Side-chain changes in a minibinder against YdaF

The target was YdaF, a bacterial ribosomal N-acetyltransferase, with this sequence: MLTGPVLRTDRLVLRPLAPADAGPIAGYRSLPDVARYQSWEAFSPADAARLVAAQLGVVPDTPGTWLQLAITTDGGVVGDCGLHFLDDRQAELGVTLDPAHQGRGYAAEALRAVLDYLFGALGKHRVVATTDARNRPAAALFERLGFRREAHFVRNVWFKGGWGDEFLFARLAEEWARDRAR

The starting design was a 93-residue minibinder: DNFRRSYRSDNGFYTLRPVGNQGYYLLEIQFRDEDDYEYLDRRIRDYVRDEGFDAYYDSDDGGRAIFIFFRDRDDAEEVLDRFEDDILDALER

Predicted starting complex, target first:
Amino acid sequence: MLTGPVLRTDRLVLRPLAPADAGPIAGYRSLPDVARYQSWEAFSPADAARLVAAQLGVVPDTPGTWLQLAITTDGGVVGDCGLHFLDDRQAELGVTLDPAHQGRGYAAEALRAVLDYLFGALGKHRVVATTDARNRPAAALFERLGFRREAHFVRNVWFKGGWGDEFLFARLAEEWARDRAR
Amino acid sequence: DNFRRSYRSDNGFYTLRPVGNQGYYLLEIQFRDEDDYEYLDRRIRDYVRDEGFDAYYDSDDGGRAIFIFFRDRDDAEEVLDRFEDDILDALER
């Protein structure tokens, strides 16, 4: 049973998680540079196994749920992308890339495919992403994808022993459609 | 599917249950004792590999935990049945 999308780009395949993905995901999510701005302090093999277990057979586009996609190349898993279905019209997304595969445009390439899916196949009106304000690479990525920075939340989250700021980024279906038509 | 087998003590636990909407069963085993973990991780891993079960095996050394995803419930129960006495010996110490 295929319960989630398979999204193909020039170099990538994004697909629902499978049990074999747990090892690679634990490997890169546990790296300090990857974990710095994420909700986890450490990301163990157990954490990865439980993430995969929760994701097996998830039906996409159920409000209140997440779908996690593996980002793969011919060489294997290079990252993962989370889709949070906020309601029938809106979704939130996030991306984590193995540092060994950063700097090659993979995150932007993956997220363009995800935006085509969310706006095109699922008919979403609006897609958002929230980032730690100190996470400059993530902010730059969303700006390159044409997201507007709609908010700067000042010391709104208790995060790893201190109050931190967040940025809210957003993109509308009509904006995406204009960009793709060009 | 309401299928579940489990045991829990102060020395750890196991659970065997369906995961996801269809088609997978997860055997999770966690130990308090490092030596019990290392012994059983090796023994169960070798058995699963050598018998050729359609399964994915992973373990977390830091958490002393074993995770085995099976495609077949009978396979999952066979592996658990094979090692249950050894697992319970560790959990009931």

The site on YdaF was built mainly from two helical stretches, P19 to G23 and P45 to A53, bordered by loop residues including M1, S44, L56 and G57. Much of it was nonpolar, with charges at D21, D47 and R50. All structures here were computed rather than measured, as was each outcome, which came from comparing how well the predicted interfaces were rated. Every candidate was made from the running best, initially the starting design, and judged against it.

1. E28W+S59Y was strongly disfavored by the calculation. Binder E28, on strand 3, had formed a salt bridge with target R50, while S59, on strand 4, only grazed target P45. The candidate could not be placed reliably, so the lost charge and the added bulk both remained possible causes.

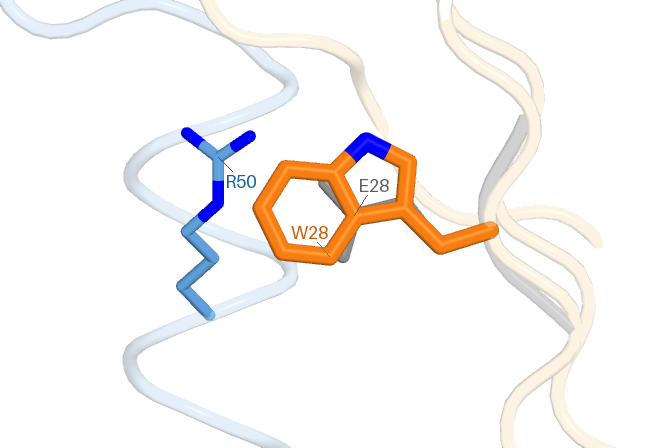
E28W near target R50, with the candidate overlaid on the earlier pose, the old side chain gray, the new one orange and the target blue. Each close-up shows one of several predicted models, with close polar atoms joined by dashes; the description keeps to bonds found in a majority of the models.

2. D58Y was predicted to bind much more tightly and became the running best. The aspartate on strand 4 had scarcely reached target A22 and P45. Tyrosine hydrogen-bonded to the backbone of target P19 and lay against P19, A22 and G23, while binder V19 gained contact with target L56. Those small helical residues probably left room for a ring to approach the backbone.

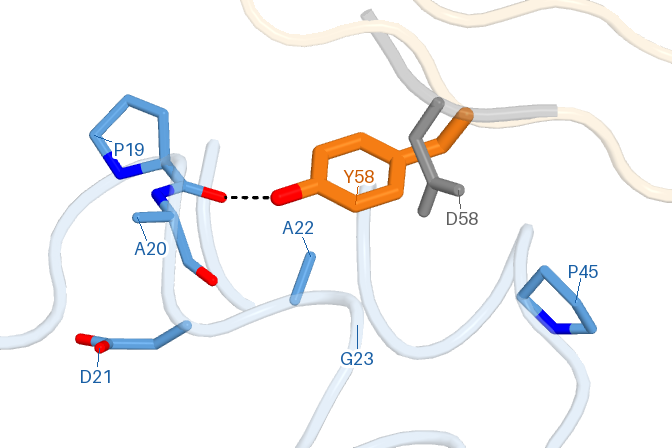
D58Y with target P19, A22, G23 and P45.

3. F69M was predicted to destabilize the complex severely. From strand 5, the phenylalanine had touched target P19, A49, V52, A53 and L56, bridging both helices. Methionine gave no dependable pose, suggesting that this patch needed the ring's shape as well as its hydrophobicity.

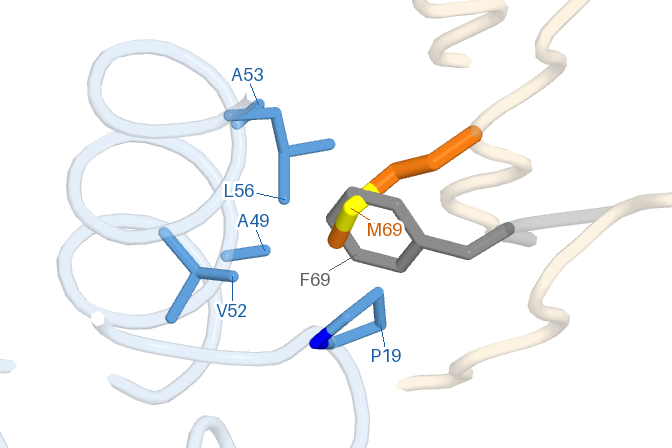
F69M among target P19, A49, V52, A53 and L56.

4. With Q22N+D60L, predicted binding was greatly diminished. Shortening binder loop residue Q22 removed a hydrogen bond to the backbone of target M1 and contact with L2. On strand 4, D60 had hydrogen-bonded to target S44 and rested against P45 and A46, whereas leucine merely touched S44. Either loss could have been responsible.

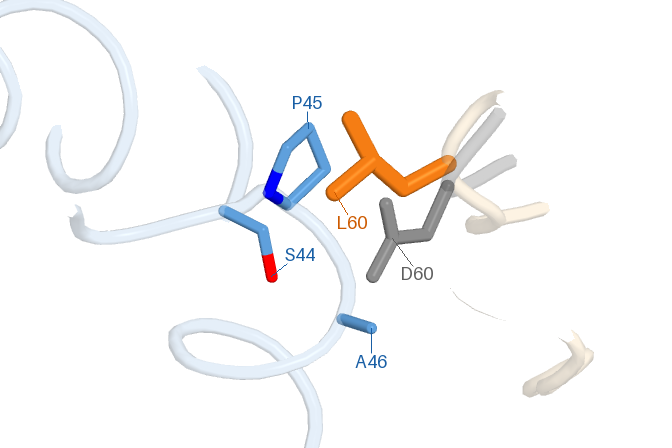
D60L beside target S44, P45 and A46.

5. The calculation heavily disfavored Y58S+F69E and found no trustworthy arrangement for it. Both of the replaced rings had contacted target P19. A carboxylate facing the nonpolar patch was probably costly, but its effect could not be separated from that of losing the tyrosine.

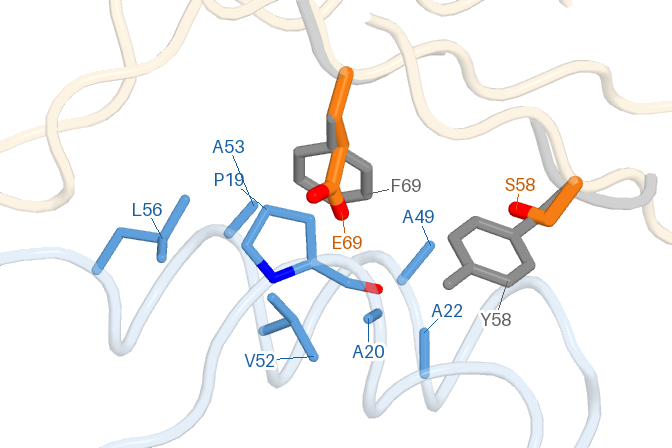
Y58S+F69E overlaid on the earlier pose, near target P19, A22, A49, V52, A53 and L56.

6. D60I+F67D was predicted to bind far more weakly. Binder F67, on strand 5, had covered target A46, A49 and R50. Aspartate lacked that broad nonpolar face, and isoleucine could not reproduce the side-chain hydrogen bond to target S44. Without a reliable pose, both explanations remained inferences.

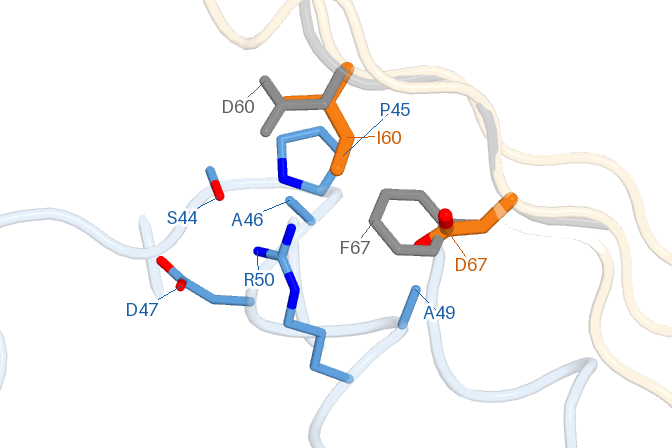
D60I+F67D superimposed on the earlier pose, with target S44, A46, A49 and R50.

7. Y56V was predicted to diminish binding. The tyrosine on strand 4 had spanned target P19 and A20, but valine reached only P19. Binder V19 also lost target L56, although binder Y58 gained a hydrogen bond to the backbone of target G23. The reduced coverage may have outweighed that bond.

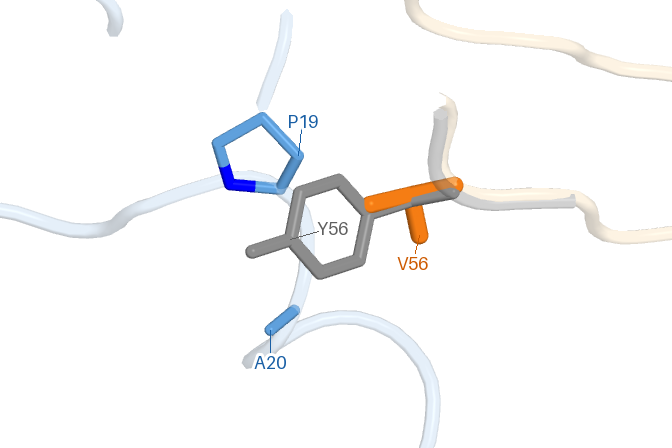
Y56V next to target P19 and A20.

8. For D60P+F67Y, the prediction was a greatly destabilized complex. Proline kept only target P45, giving up the S44 hydrogen bond, and tyrosine retained target A46 and A49 but not R50. Binder G20 and N21 gained backbone hydrogen bonds to target A53 and L56, respectively, while binder Y58 lost its bond to target P19 and F69 left target A49. Neither change alone could be blamed for this rearrangement.

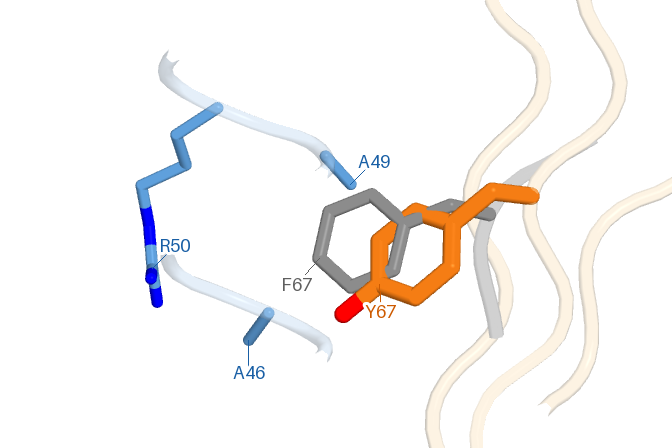
F67Y with target A46, A49 and R50.

9. V19F was predicted to diminish binding sharply. In this binder loop, valine had touched just target L56, whereas phenylalanine reached L2, P19, V52, A53 and L56. However, binder F69 lost its contacts with target A49, A53 and L56. The new ring apparently competed for a patch that was already well occupied.

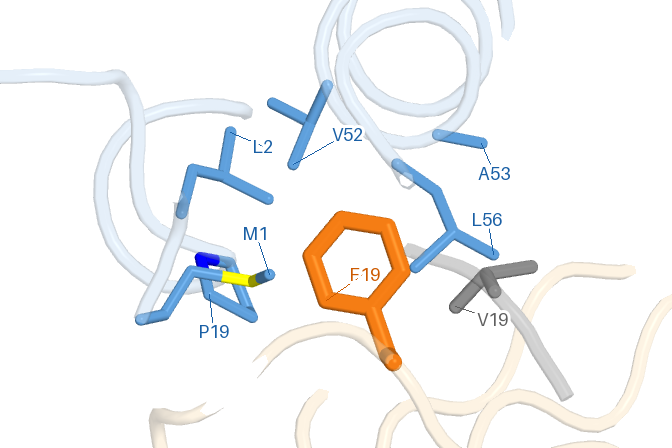
V19F amid target L2, P19, V52, A53 and L56.

10. G63Q was predicted to stabilize the complex and was carried forward alongside D58Y. The loop glycine had made no consistent contact, while glutamine hydrogen-bonded to target R50. Its long, neutral side chain seemed to extend the interface to a polar partner without displacing anything.

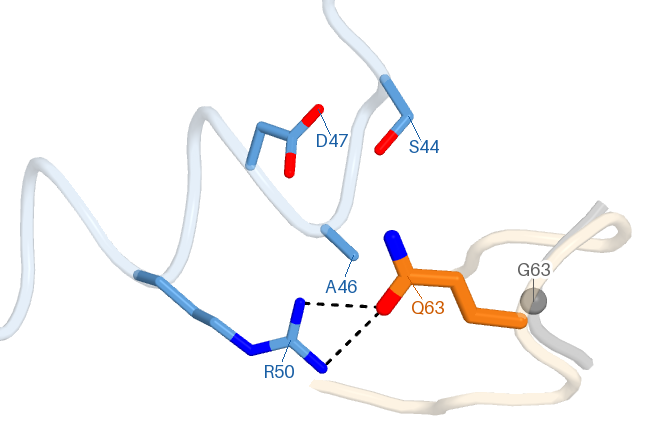
G63Q near target S44, A46, D47 and R50.

11. Much weaker binding was predicted for N21Q+Y58D. Binder loop residue 21, previously in marginal contact, gained a backbone hydrogen bond with target L56 and touched G57. Restoring aspartate at binder position 58 removed the bond to target P19 and the contact with A22. Given candidate 2, that reversal was the likelier cause, though N21Q was not tried alone.

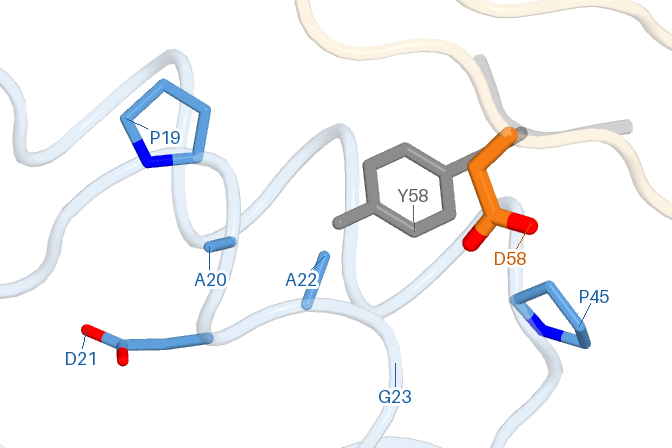
Y58D with target P19, A22, G23 and P45.

12. Y56N+S59G was favored by the calculation, and both strand 4 changes entered the running best. Asparagine kept contact with target P19 and A20, unlike the earlier valine, and glycine, like serine, only brushed target P45. Binder Q63 gained a hydrogen bond to target D47, while binder E28 lost its salt bridge to target R50. These contacts did not clearly explain the gain or assign it to either change.

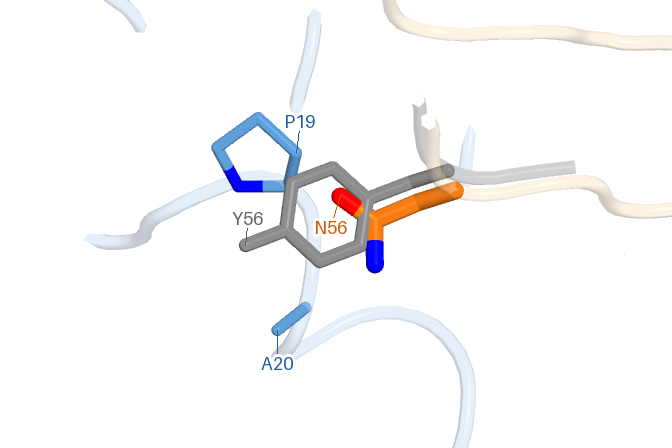
Y56N beside target P19 and A20.

13. Y58W was predicted to bind more weakly. Tryptophan preserved the hydrogen bond to the target's P19 backbone and contact with A22, adding A20 and G23. Elsewhere, the binder's E28 salt bridge returned, but N21 lost target M1 and Q63 lost its bond to target D47. The larger ring may have nudged the binder into a poorer overall fit.

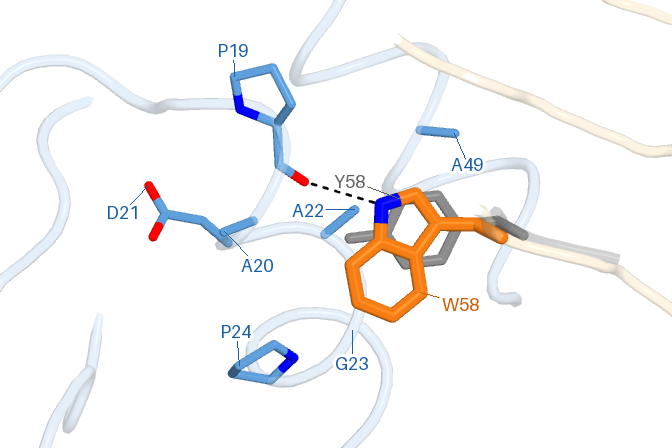
Y58W against target P19, A20, A22 and G23.

14. Q63L+F67W was strongly disfavored, and the calculation settled on no convincing pose. Binder Q63 had been hydrogen-bonding to target S44, D47 and R50, which a leucine side chain could not do. Tryptophan may also have been too large for the helix face that binder F67 covered.

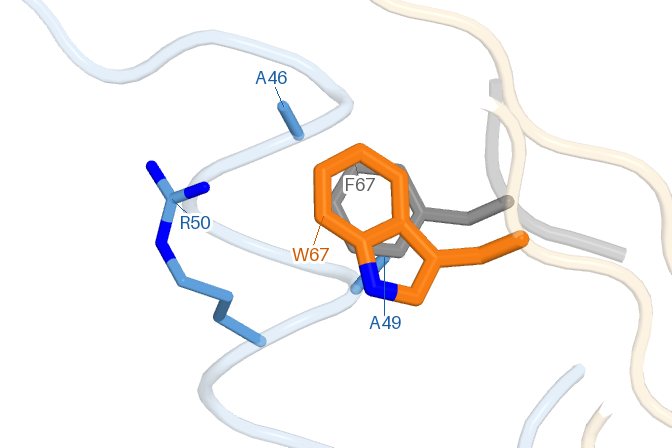
F67W near target A46, A49 and R50.

15. N2Y+Q63E left predicted binding essentially unchanged and was not kept. Binder loop position 2 had no persistent contact before or after. Glutamate traded the glutamine's hydrogen bonds for a salt bridge with target R50 and contact with A46, but sat close to the negatively charged D47. Attraction and repulsion may have roughly cancelled.

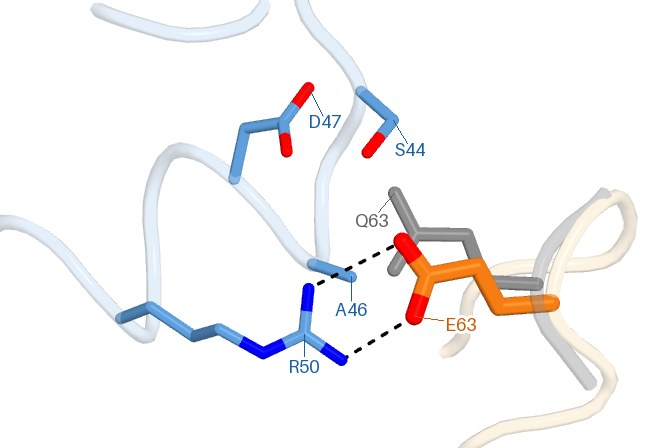
Q63E among target S44, A46, D47 and R50.

16. G20K+F69Y was predicted to destabilize the complex greatly. Binder G20 had only skimmed target L56 and G57, and no reliable pose emerged for the candidate. Lysine might have strained the loop, or the tyrosine hydroxyl might have lacked a partner in the nonpolar patch around binder position 69.

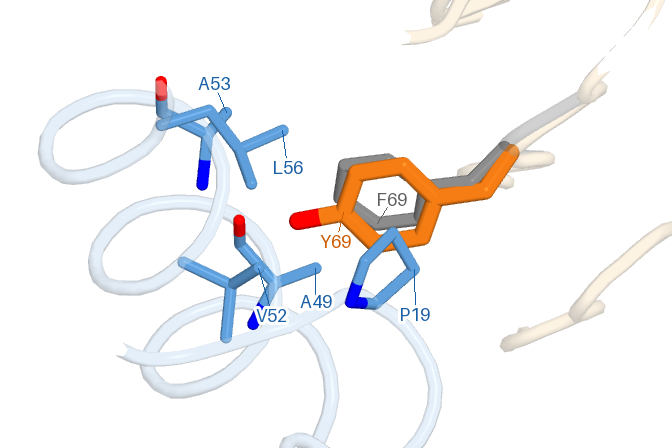
F69Y overlaid on the earlier pose, with target P19, A49, V52, A53 and L56.

17. D60W was predicted to bind far more weakly. Aspartate had hydrogen-bonded to target S44 and the A46 backbone at the start of a helix, where exposed amide groups typically suit a carboxylate. Tryptophan leaned on target P45 and A49 with neither bond, and binder Q63 lost its bonds to target D47 and R50. Gains elsewhere, including the binder's E28 salt bridge, apparently did not compensate.

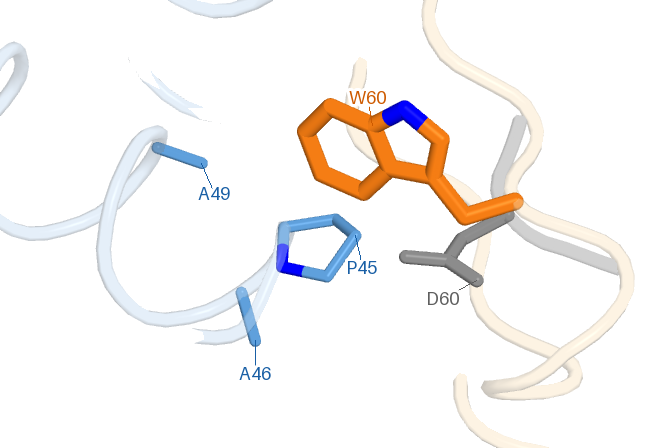
D60W near target P45, A46 and A49, with the old binder overlaid on the new pose.

18. L26M was neither favored nor disfavored by the calculation, so the running best stood. On strand 3, leucine had hardly reached target A53, whereas methionine rested against it. That small nonpolar contact seemed to add little.

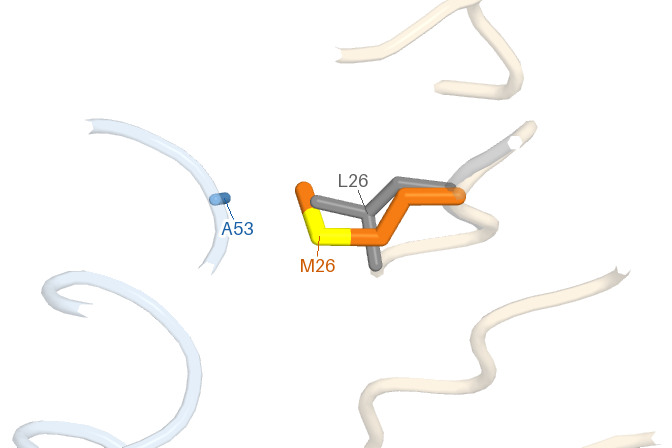
L26M beside target A53.

The best design overall was candidate 12, which carried Y56N+D58Y+S59G+G63Q. Its interface was modelled with confidence, and it was predicted to bind much more tightly than the start. Its sequence was: DNFRRSYRSDNGFYTLRPVGNQGYYLLEIQFRDEDDYEYLDRRIRDYVRDEGFDANYYGDDGQRAIFIFFRDRDDAEEVLDRFEDDILDALER

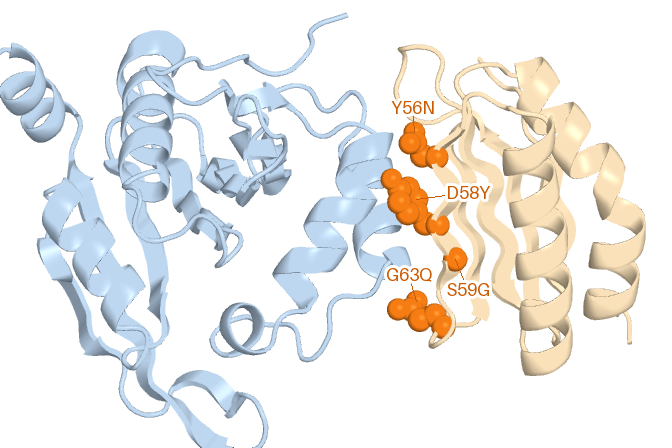
The whole final complex, with the target pale blue, the binder pale orange and side chains that differ from the start as orange spheres.

Overall, the predictions favored a binder that laid well-fitted rings across the target's two helices. Tyrosine at binder position 58 combined packing with a hydrogen bond to the target's P19 backbone, and outperformed both aspartate and tryptophan. Phenylalanine at 69 filled the nonpolar patch, where even methionine was disfavored. Phenylalanine at 67 covered target A46, A49 and R50, although it was only ever replaced alongside another change.

At the polar edge, the predictions favored aspartate at binder position 60, facing target S44 and the A46 backbone, and glutamine at 63, reaching target S44, D47 and R50. Binder N56 and G59 were supported only as a pair. What the calculations argued against was removing or enlarging the rings, putting hydrophobic side chains at position 60, and adding bulk at position 19 that crowded F69 off its patch.